A minibinder against a family 2 glycosyl transferase

The chemical problem at this site is to cover exposed leucines and prolines while accommodating the charged side chains and loop backbone around them. The surface belongs to a glycosyl transferase family 2 protein from Taibaiella chishuiensis, and the binder is a 63-residue design that meets it with two helices. All structures and binding effects here are computed, and none has been measured.

Target sequence: MESVTCIMPTTASRRRFMPSAVLYFLRQDYPGAELLLLDDSPAPMPELWPETAPIQYRYGLGPFSSLGAKRNYACAQATGDIIIHLDDDDWYAPGWISRQVQVLQEQEADICGLNELCFYKPEQQLAWRYKYGYNHKPWVAGATMAYRKKVWERHPFPDKHIGEDNHFIWSAGSKIVAHDYTNGFVSLLHDHNTSPKYTFDPQWGPIPLSQIQDMLGADFLRYA

Starting binder: MSKEEEFLKLLMDIVLNQAGKKSKKVSKAGGKDYKKHAKQYKEILKEYAIVMKLWDEYKKEKQ

Co-folded model of the target and the binder:
Amino acid sequence: MESVTCIMPTTASRRRFMPSAVLYFLRQDYPGAELLLLDDSPAPMPELWPETAPIQYRYGLGPFSSLGAKRNYACAQATGDIIIHLDDDDWYAPGWISRQVQVLQEQEADICGLNELCFYKPEQQLAWRYKYGYNHKPWVAGATMAYRKKVWERHPFPDKHIGEDNHFIWSAGSKIVAHDYTNGFVSLLHDHNTSPKYTFDPQWGPIPLSQIQDMLGADFLRYA
Amino acid sequence: MSKEEEFLKLLMDIVLNQAGKKSKKVSKAGGKDYKKHAKQYKEILKEYAIVMKLWDEYKKEKQ
Repeated sequence: MESVTCIMPTTASRRRFMPSAVLYFLRQDYPGAELLLLDDSPAPMPELWPETAPIQYRYGLGPFSSLGAKRNYACAQATGDIIIHLDDDDWYAPGWISRQVQVLQEQEADICGLNELCFYKPEQQLAWRYKYGYNHKPWVAGATMAYRKKVWERHPFPDKHIGEDNHFIWSAGSKIVAHDYTNGFVSLLHDHNTSPKYTFDPQWGPIPLSQIQDMLGADFLRYA
Repeated sequence: MSKEEEFLKLLMDIVLNQAGKKSKKVSKAGGKDYKKHAKQYKEILKEYAIVMKLWDEYKKEKQ
């Protein structure tokens, strides 16, 4: 069984997301996964997890020169064979890690994730499905990325705030697989998102709120 | 499904519901209230870990 390190960057302005983020990790059905929680705030939050939880919390790490630099620090600290991105503000289903590992193994992929995914904006109760698929370049959304640590070792992230994930994905001829577990992930839209989202663009299709409600089940109440 | 399976699923649902309610209070709290709610949330997550261990043992036994 291959070891997994999940990396989760966070900061003081995003601490309201941490109770859910911790729970979504702890309920994952993949045995022996660990979380590397990287807080670039100078002061720690109170720990929200049991002492026995496989969570390594590090704070006071900032400022990094870029998000790419922060990801490289995280990857360098990761001990797993496989690195999985878990963003602090997103929703992940209990089977998310297991499916990511399964795709990497069964399809012999270097990098996997989603190229079709749902977005939800709780403040406005609006939802979309984003579909990539217009180009000859394979792509997966950065928040959904899983990869073998050796892929990162060959081609680290560039020192960039925006576009670092795309540069990483497209460097070096990696085998990239977008899988179909679109119901396992929802990206949350709020005022503290890292990059802008242009929901009026053609790749964004509005969807009924009921689809988000069905996906999240009881978790939907966390965003009410 | 068996009565044991139904019972364990019910326990998981109860603890997850408690975790969901407390997580909202943690997310909205400040100062002293934040520390209080965070401590209570941590205790709920300890209970969840026990239930998940029982569930994993049940599922392993039935294989």

Each mutant is made from the best design so far, called the incumbent, and compared with it. Mutations are always in the binder.

Mutant 1 is A19->Y + S23->I + Y48->R. On the first helix, A19 grazes target L23 and R222, and S23 hydrogen bonds to R222. On the second, Y48 rests against target L23 and R27. Once these mutations are in the sequence, predicted affinity is lower, and the starting design stays the incumbent. The mutant has no reliable pose. Crowding at 19 and 23 could be responsible, as could a positive charge beside target R27.

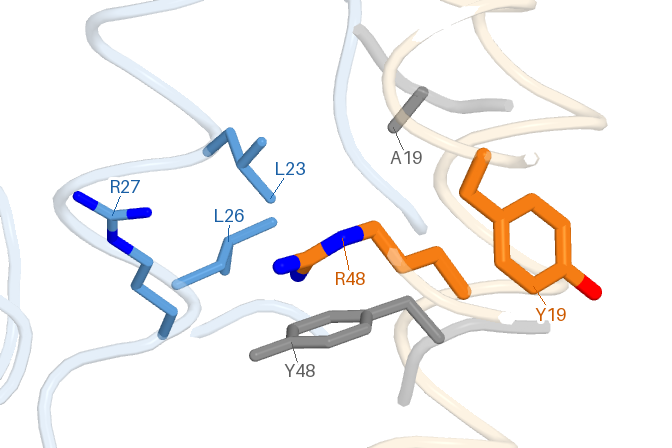
Y48->R and A19->Y are overlaid on the earlier pose near target L23, L26 and R27, with old side chains gray, new ones orange and target residues blue. The close-ups each come from a single predicted structure, whose polar contacts are dashed; the discussion ignores those that don't recur across predictions.

Mutant 2 is K42->E. This second-helix lysine lies along target L48, W49 and P50 and forms a salt bridge with E51. By the model's reckoning, the variant is a weaker binder than the incumbent. Its placement is uncertain, but a shorter, negative side chain probably suits a loop bearing target E47 and E51 poorly.

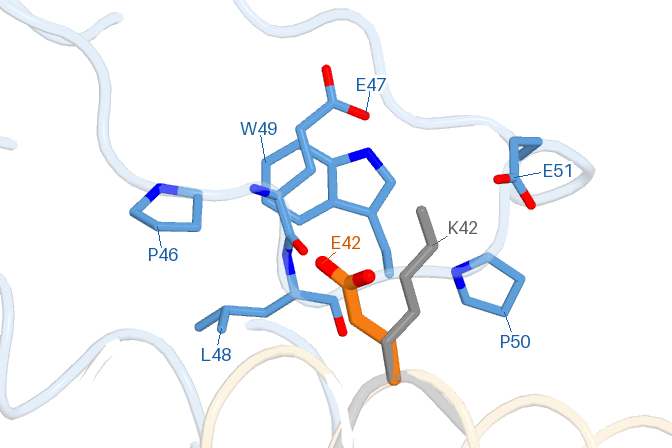
K42->E is overlaid on the earlier pose beside target residues P46 through E51.

Mutant 3 is S27->I + K42->E. S27, on the first helix, touches target R16 and hydrogen bonds to its backbone, while K42 lies along the target loop. Here is the call for the pair: predicted binding is down. No dependable complex emerges. Isoleucine cannot make the serine's side-chain hydrogen bond, but K42->E is unfavorable alone, so the effect of S27->I is unresolved.

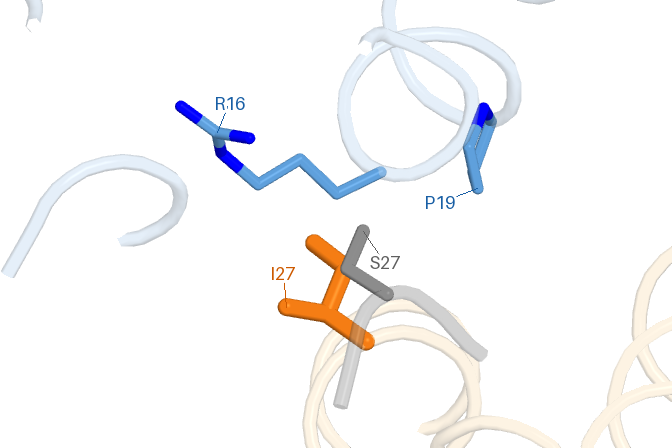
S27->I is overlaid on the earlier pose near target R16 and P19.

Mutant 4 is L16->M + K35->P + Y41->S. L16 contacts target L23, and K35 brushes P46. Y41, on the second helix, sits against target P19 and L48 and hydrogen bonds to the P19 backbone. When these mutations are applied, the modelled hold on the target should weaken. The new contacts cannot be assigned. Losing the ring and putting proline into a helix are both plausible costs.

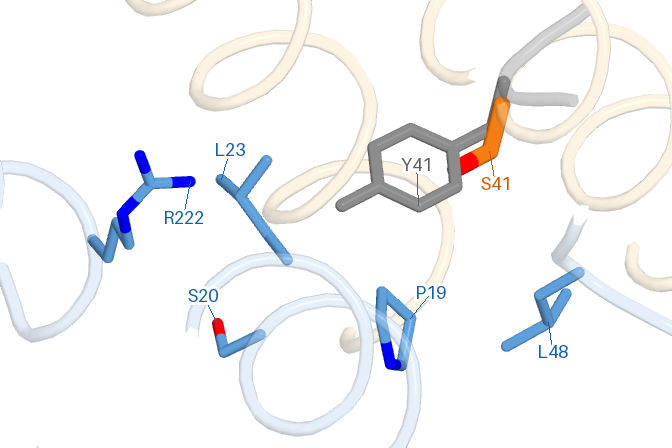
Y41->S is shown with target P19, S20, L23, L48 and R222.

Mutant 5 is Y34->W + K42->N. Y34, on the second helix, leans on target P46, and K42 spans L48 to E51. This variant is expected to bind less tightly than the incumbent, and it settles into no trustworthy pose. Asparagine lacks lysine's reach and charge, and tryptophan may fit the proline less well, but the two effects cannot be separated.

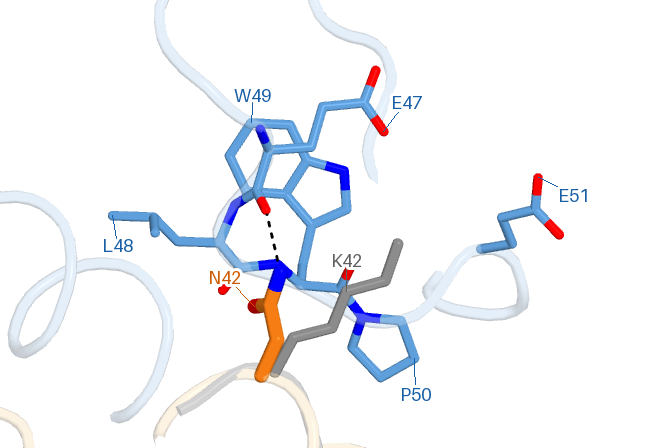
K42->N is shown beside target E47, L48, W49, P50 and E51.

Mutant 6 is Y41->I, replacing the tyrosine that covers target P19 and L48 and bonds to the P19 backbone. Following this mutation, the binder is predicted to hold the target less tightly. The model cannot place it with confidence. Isoleucine is nonpolar but shorter and branched, so hydrophobicity alone seems insufficient here.

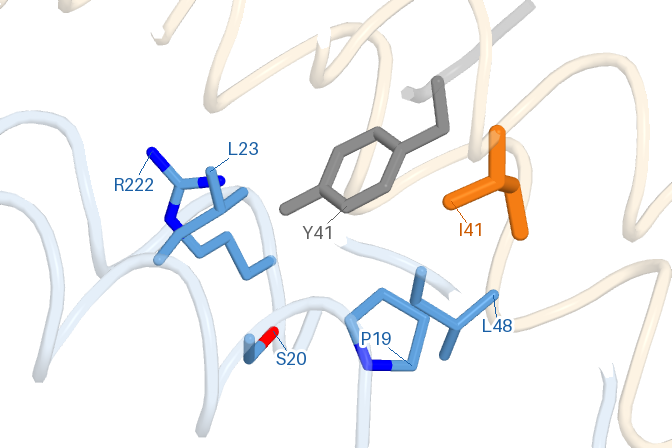
Y41->I is shown among target P19, S20, L23, L48 and R222.

Mutant 7 is L45->S. The leucine, one helical turn beyond Y41, presses against target P50. Once serine is in the sequence, computed affinity is lower, with no well-defined binding geometry. A small polar side chain probably leaves this nonpolar patch poorly covered, and serine also favors a helix less than leucine does.

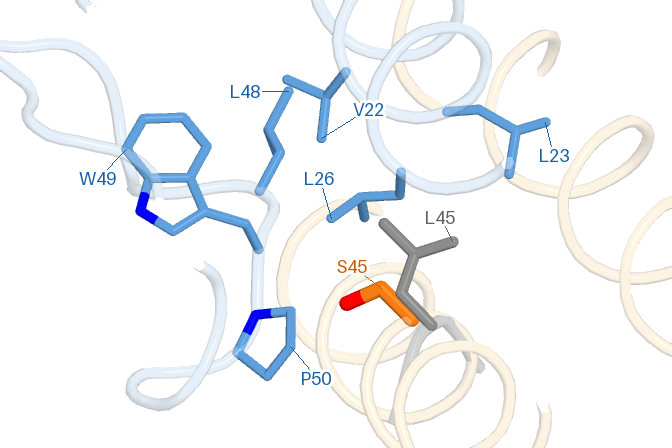
L45->S is shown with target V22, L23, L26, L48, W49 and P50.

Mutant 8 is Y41->A, removing both the ring that meets target P19 and L48 and its hydrogen-bonding hydroxyl. By the model's reckoning, this variant binds more weakly than the incumbent, which is still the starting design. The pose is unreliable. A methyl group presumably cannot fill the space the ring occupies.

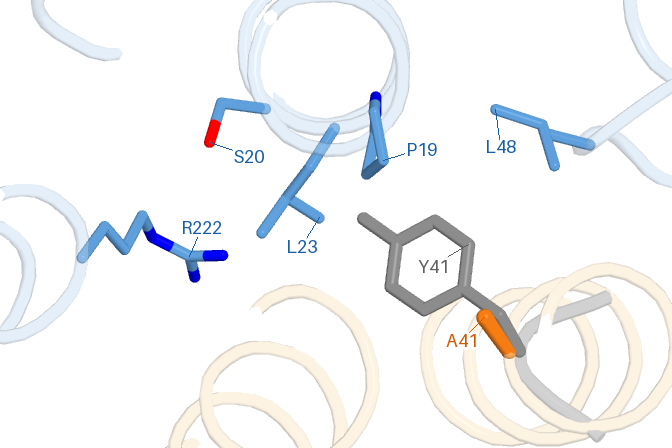
Y41->A is overlaid on the earlier pose near target P19, S20, L23, L48 and R222.

Mutant 9 is Y41->F + D56->N. Y41 contacts target P19 and L48 and bonds to the P19 backbone, whereas D56, late in the second helix, has no lasting target contact. Here is the call: predicted binding is up, and this mutant becomes the incumbent. F41 retains the packing without the hydrogen bond, and N56 stays clear of the target. Elsewhere, binder A19 now meets target L23, S23 meets P19, and L45 reaches L26. The contact of binder L16 with target L23 is lost, as is the K42 salt bridge to E51. The ring therefore appears to matter more than the hydroxyl, although D56->N may share in the gain.

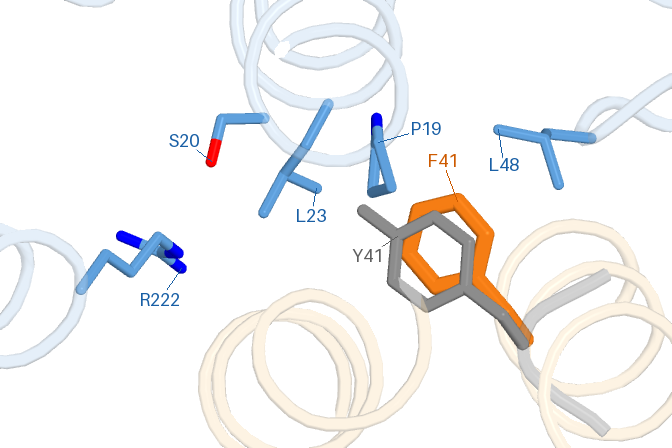
Y41->F is shown with target P19, S20, L23, L48 and R222.

Mutant 10 is F41->M + L45->F. F41 covers target P19 and L48, and L45 sits against L26 and P50. When both mutations are applied, modelled binding should weaken sharply. No credible pose remains. Methionine lacks the flat face that seems to suit position 41, and phenylalanine may be too bulky at 45, though neither is tested alone.

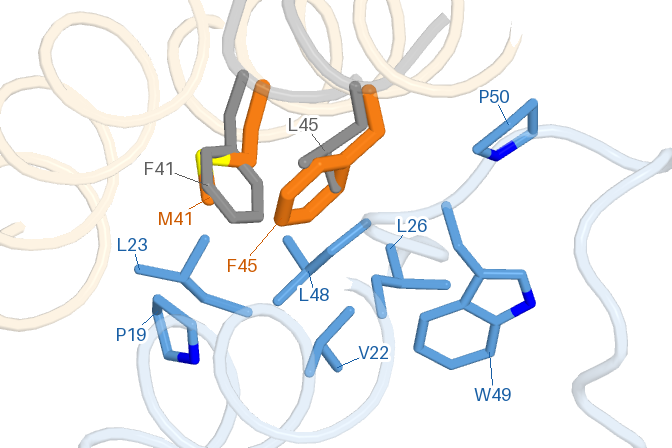
L45->F and F41->M are shown with target P19, V22, L23, L26, L48, W49 and P50.

Mutant 11 is A19->G + Y34->F. A19 now rests on target L23, and Y34 on P46. The variant is predicted to bind far less tightly than the incumbent, and its position on the target is unresolved. Glycine removes a contacting methyl group and may loosen the first helix. The lost hydroxyl could also matter, although Y34 shows no hydrogen bond to the target.

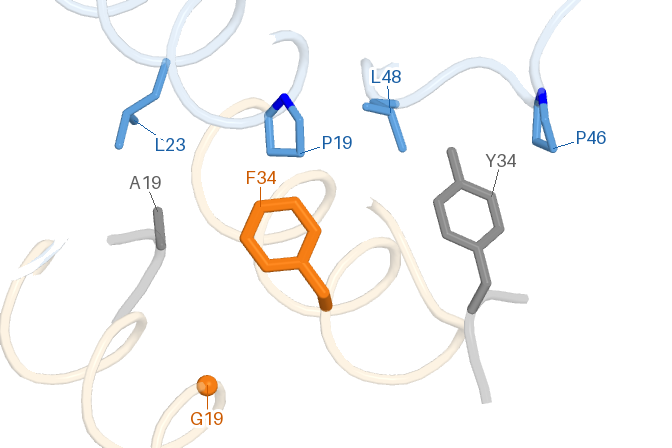
Y34->F and A19->G are overlaid on the earlier pose near target P19, L23, P46 and L48.

Mutant 12 is M52->R. This second-helix methionine only skims target Q28. Following the mutation, the binder is expected to hold the target much more tightly, and it becomes the incumbent. R52 hydrogen bonds to the backbone of target L26 and Q28, where a helix gives way to a loop. Carbonyl oxygens are often exposed at such helix ends, and arginine's long reach and hydrogen-bond donors likely suit them. With only one mutation, the gain can be assigned to this position.

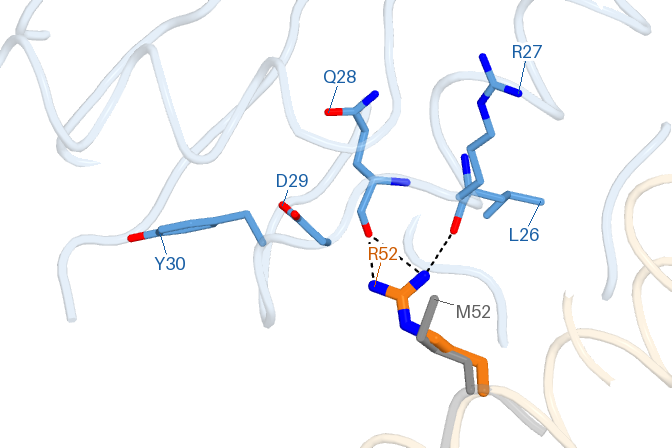
M52->R is shown beside target L26, R27, Q28, D29 and Y30.

Mutant 13 is K42->T + Y48->F + R52->E. K42 lies against target L48 and W49, Y48 against R27, and R52 bonds to the L26 and Q28 backbone. Once these mutations are in, predicted affinity is far lower. F48 still contacts target R27, but T42 only brushes E47 through P50, and E52 is left with glancing contact at L26 and Q28. Glutamate cannot donate arginine's hydrogen bonds and threonine is short, so positions 52 and 42 are the likelier causes.

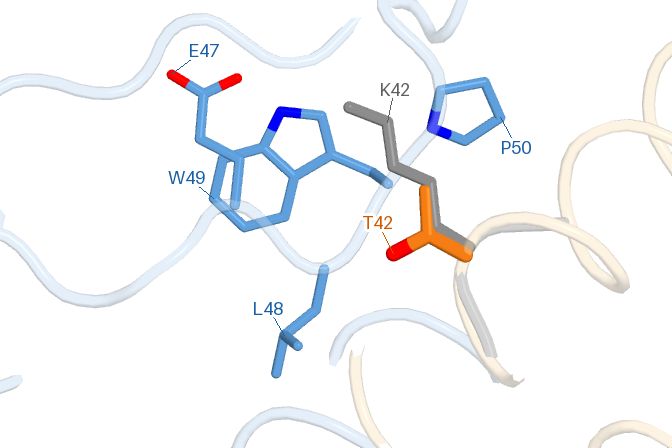
K42->T is shown beside target E47, L48, W49 and P50.

Mutant 14 is F7->L + S23->A + K42->R. F7, early in the first helix, makes no persistent target contact. S23 touches target P19, and K42 touches L48 and W49. By the model's reckoning, this variant is a stronger binder, and it takes over as the incumbent with all three mutations. L7 remains off the interface, and A23 keeps the contact with target P19. R42 preserves the lysine's packing and adds a hydrogen bond to the target E47 backbone. That bond is a plausible source of the gain, as is alanine's preference for helices, but neither is isolated.

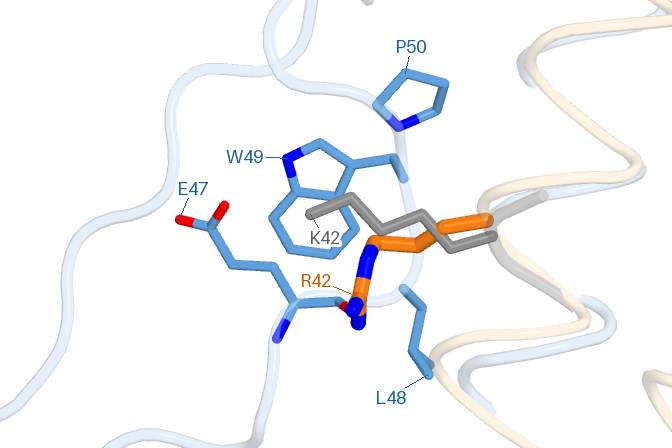
K42->R is shown beside target E47, L48, W49 and P50.

Mutant 15 is S27->K. The serine contacts target R16 and hydrogen bonds to its backbone. Here is the call for the lysine: computed binding is down, and the incumbent stands. K27 still touches R16, but the hydrogen bond is gone. A short hydroxyl side chain seems better matched to this backbone, and lysine also brings like charges together.

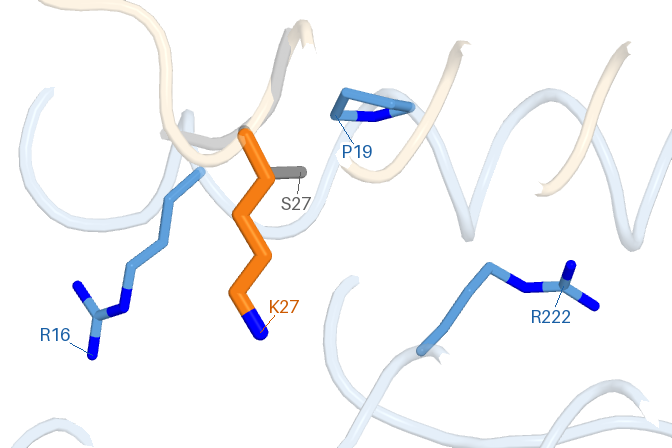
S27->K is shown with target R16, P19 and R222.

Mutant 16 is G20->A + F41->V + K46->S. G20, on the first helix, lightly touches target L23 and R222. F41 covers target P19 and L48, and K46, on the second helix, lies against P50. When these mutations are applied, predicted binding should weaken greatly. The model finds no convincing arrangement. Valine fits the pattern of unfavorable nonaromatic residues at 41, though crowding at 20 or lost contact at 46 may contribute.

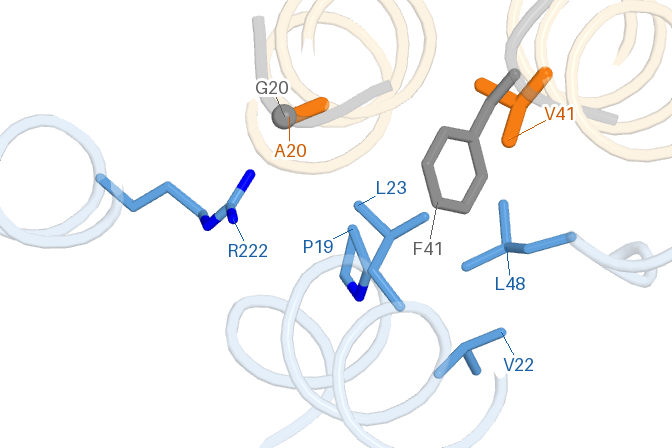
F41->V and G20->A are shown with target P19, V22, L23, L48 and R222.

Mutant 17 is A38->D. This second-helix alanine makes only marginal contact with target L48. The variant is expected to bind far less tightly than the incumbent, and it has no secure pose. Aspartate probably puts a poorly solvated charge against the leucine, near acidic target E47. Even a light contact can mark a position with little tolerance for charge.

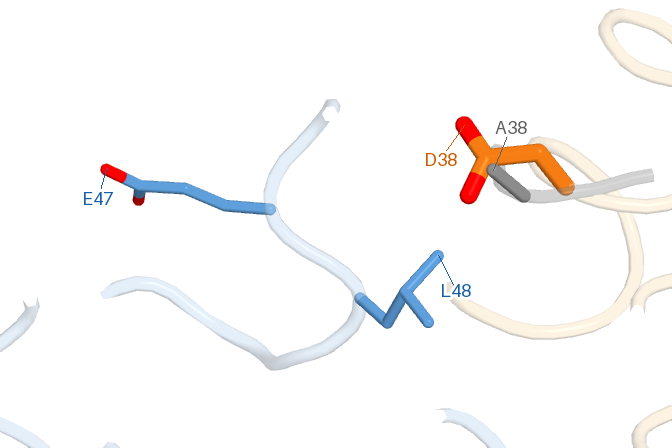
A38->D is shown beside target E47 and L48.

The best design overall is mutant 14, which carries F7->L + S23->A + Y41->F + K42->R + M52->R + D56->N. It is predicted to bind far better than the start, with a confidently modelled interface. In that complex, binder L16 lies against target R27, and binder K24 contacts target R222 and hydrogen bonds to the L221 backbone.

Final binder: MSKEEELLKLLMDIVLNQAGKKAKKVSKAGGKDYKKHAKQFREILKEYAIVRKLWNEYKKEKQ

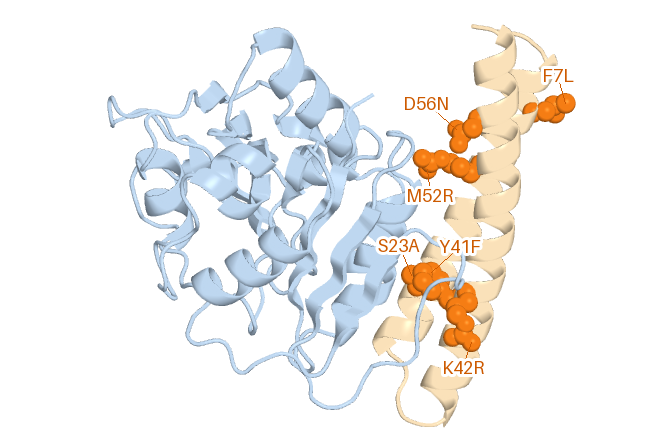
The whole final complex shows the target in pale blue, the binder in pale orange and the side chains that differ from the start as orange spheres.

For this target, the predictions favor a nonpolar center bordered by hydrogen bonds to the target backbone. The center wants an aromatic ring at binder position 41 over target P19 and L48, with phenylalanine in the best design, and leucine at 45 against L26 and P50. Binder A19 on target L23, and A23 and V26 on P19, complete it. Binder Y34, K46 and Y48 cover target P46, P50 and R27, respectively, though none is tested alone.

At the border, the clearest predicted gain is arginine at binder 52, donating to the target L26 and Q28 backbone. Position 42 favors a long, positive side chain along target L48 and W49, with arginine also reaching the E47 backbone. Position 27 favors serine for the R16 backbone. The predictions argue against nonaromatic residues at 41, a small polar residue at 45, lysine at 27, and acidic residues at 38, 42 and probably 52.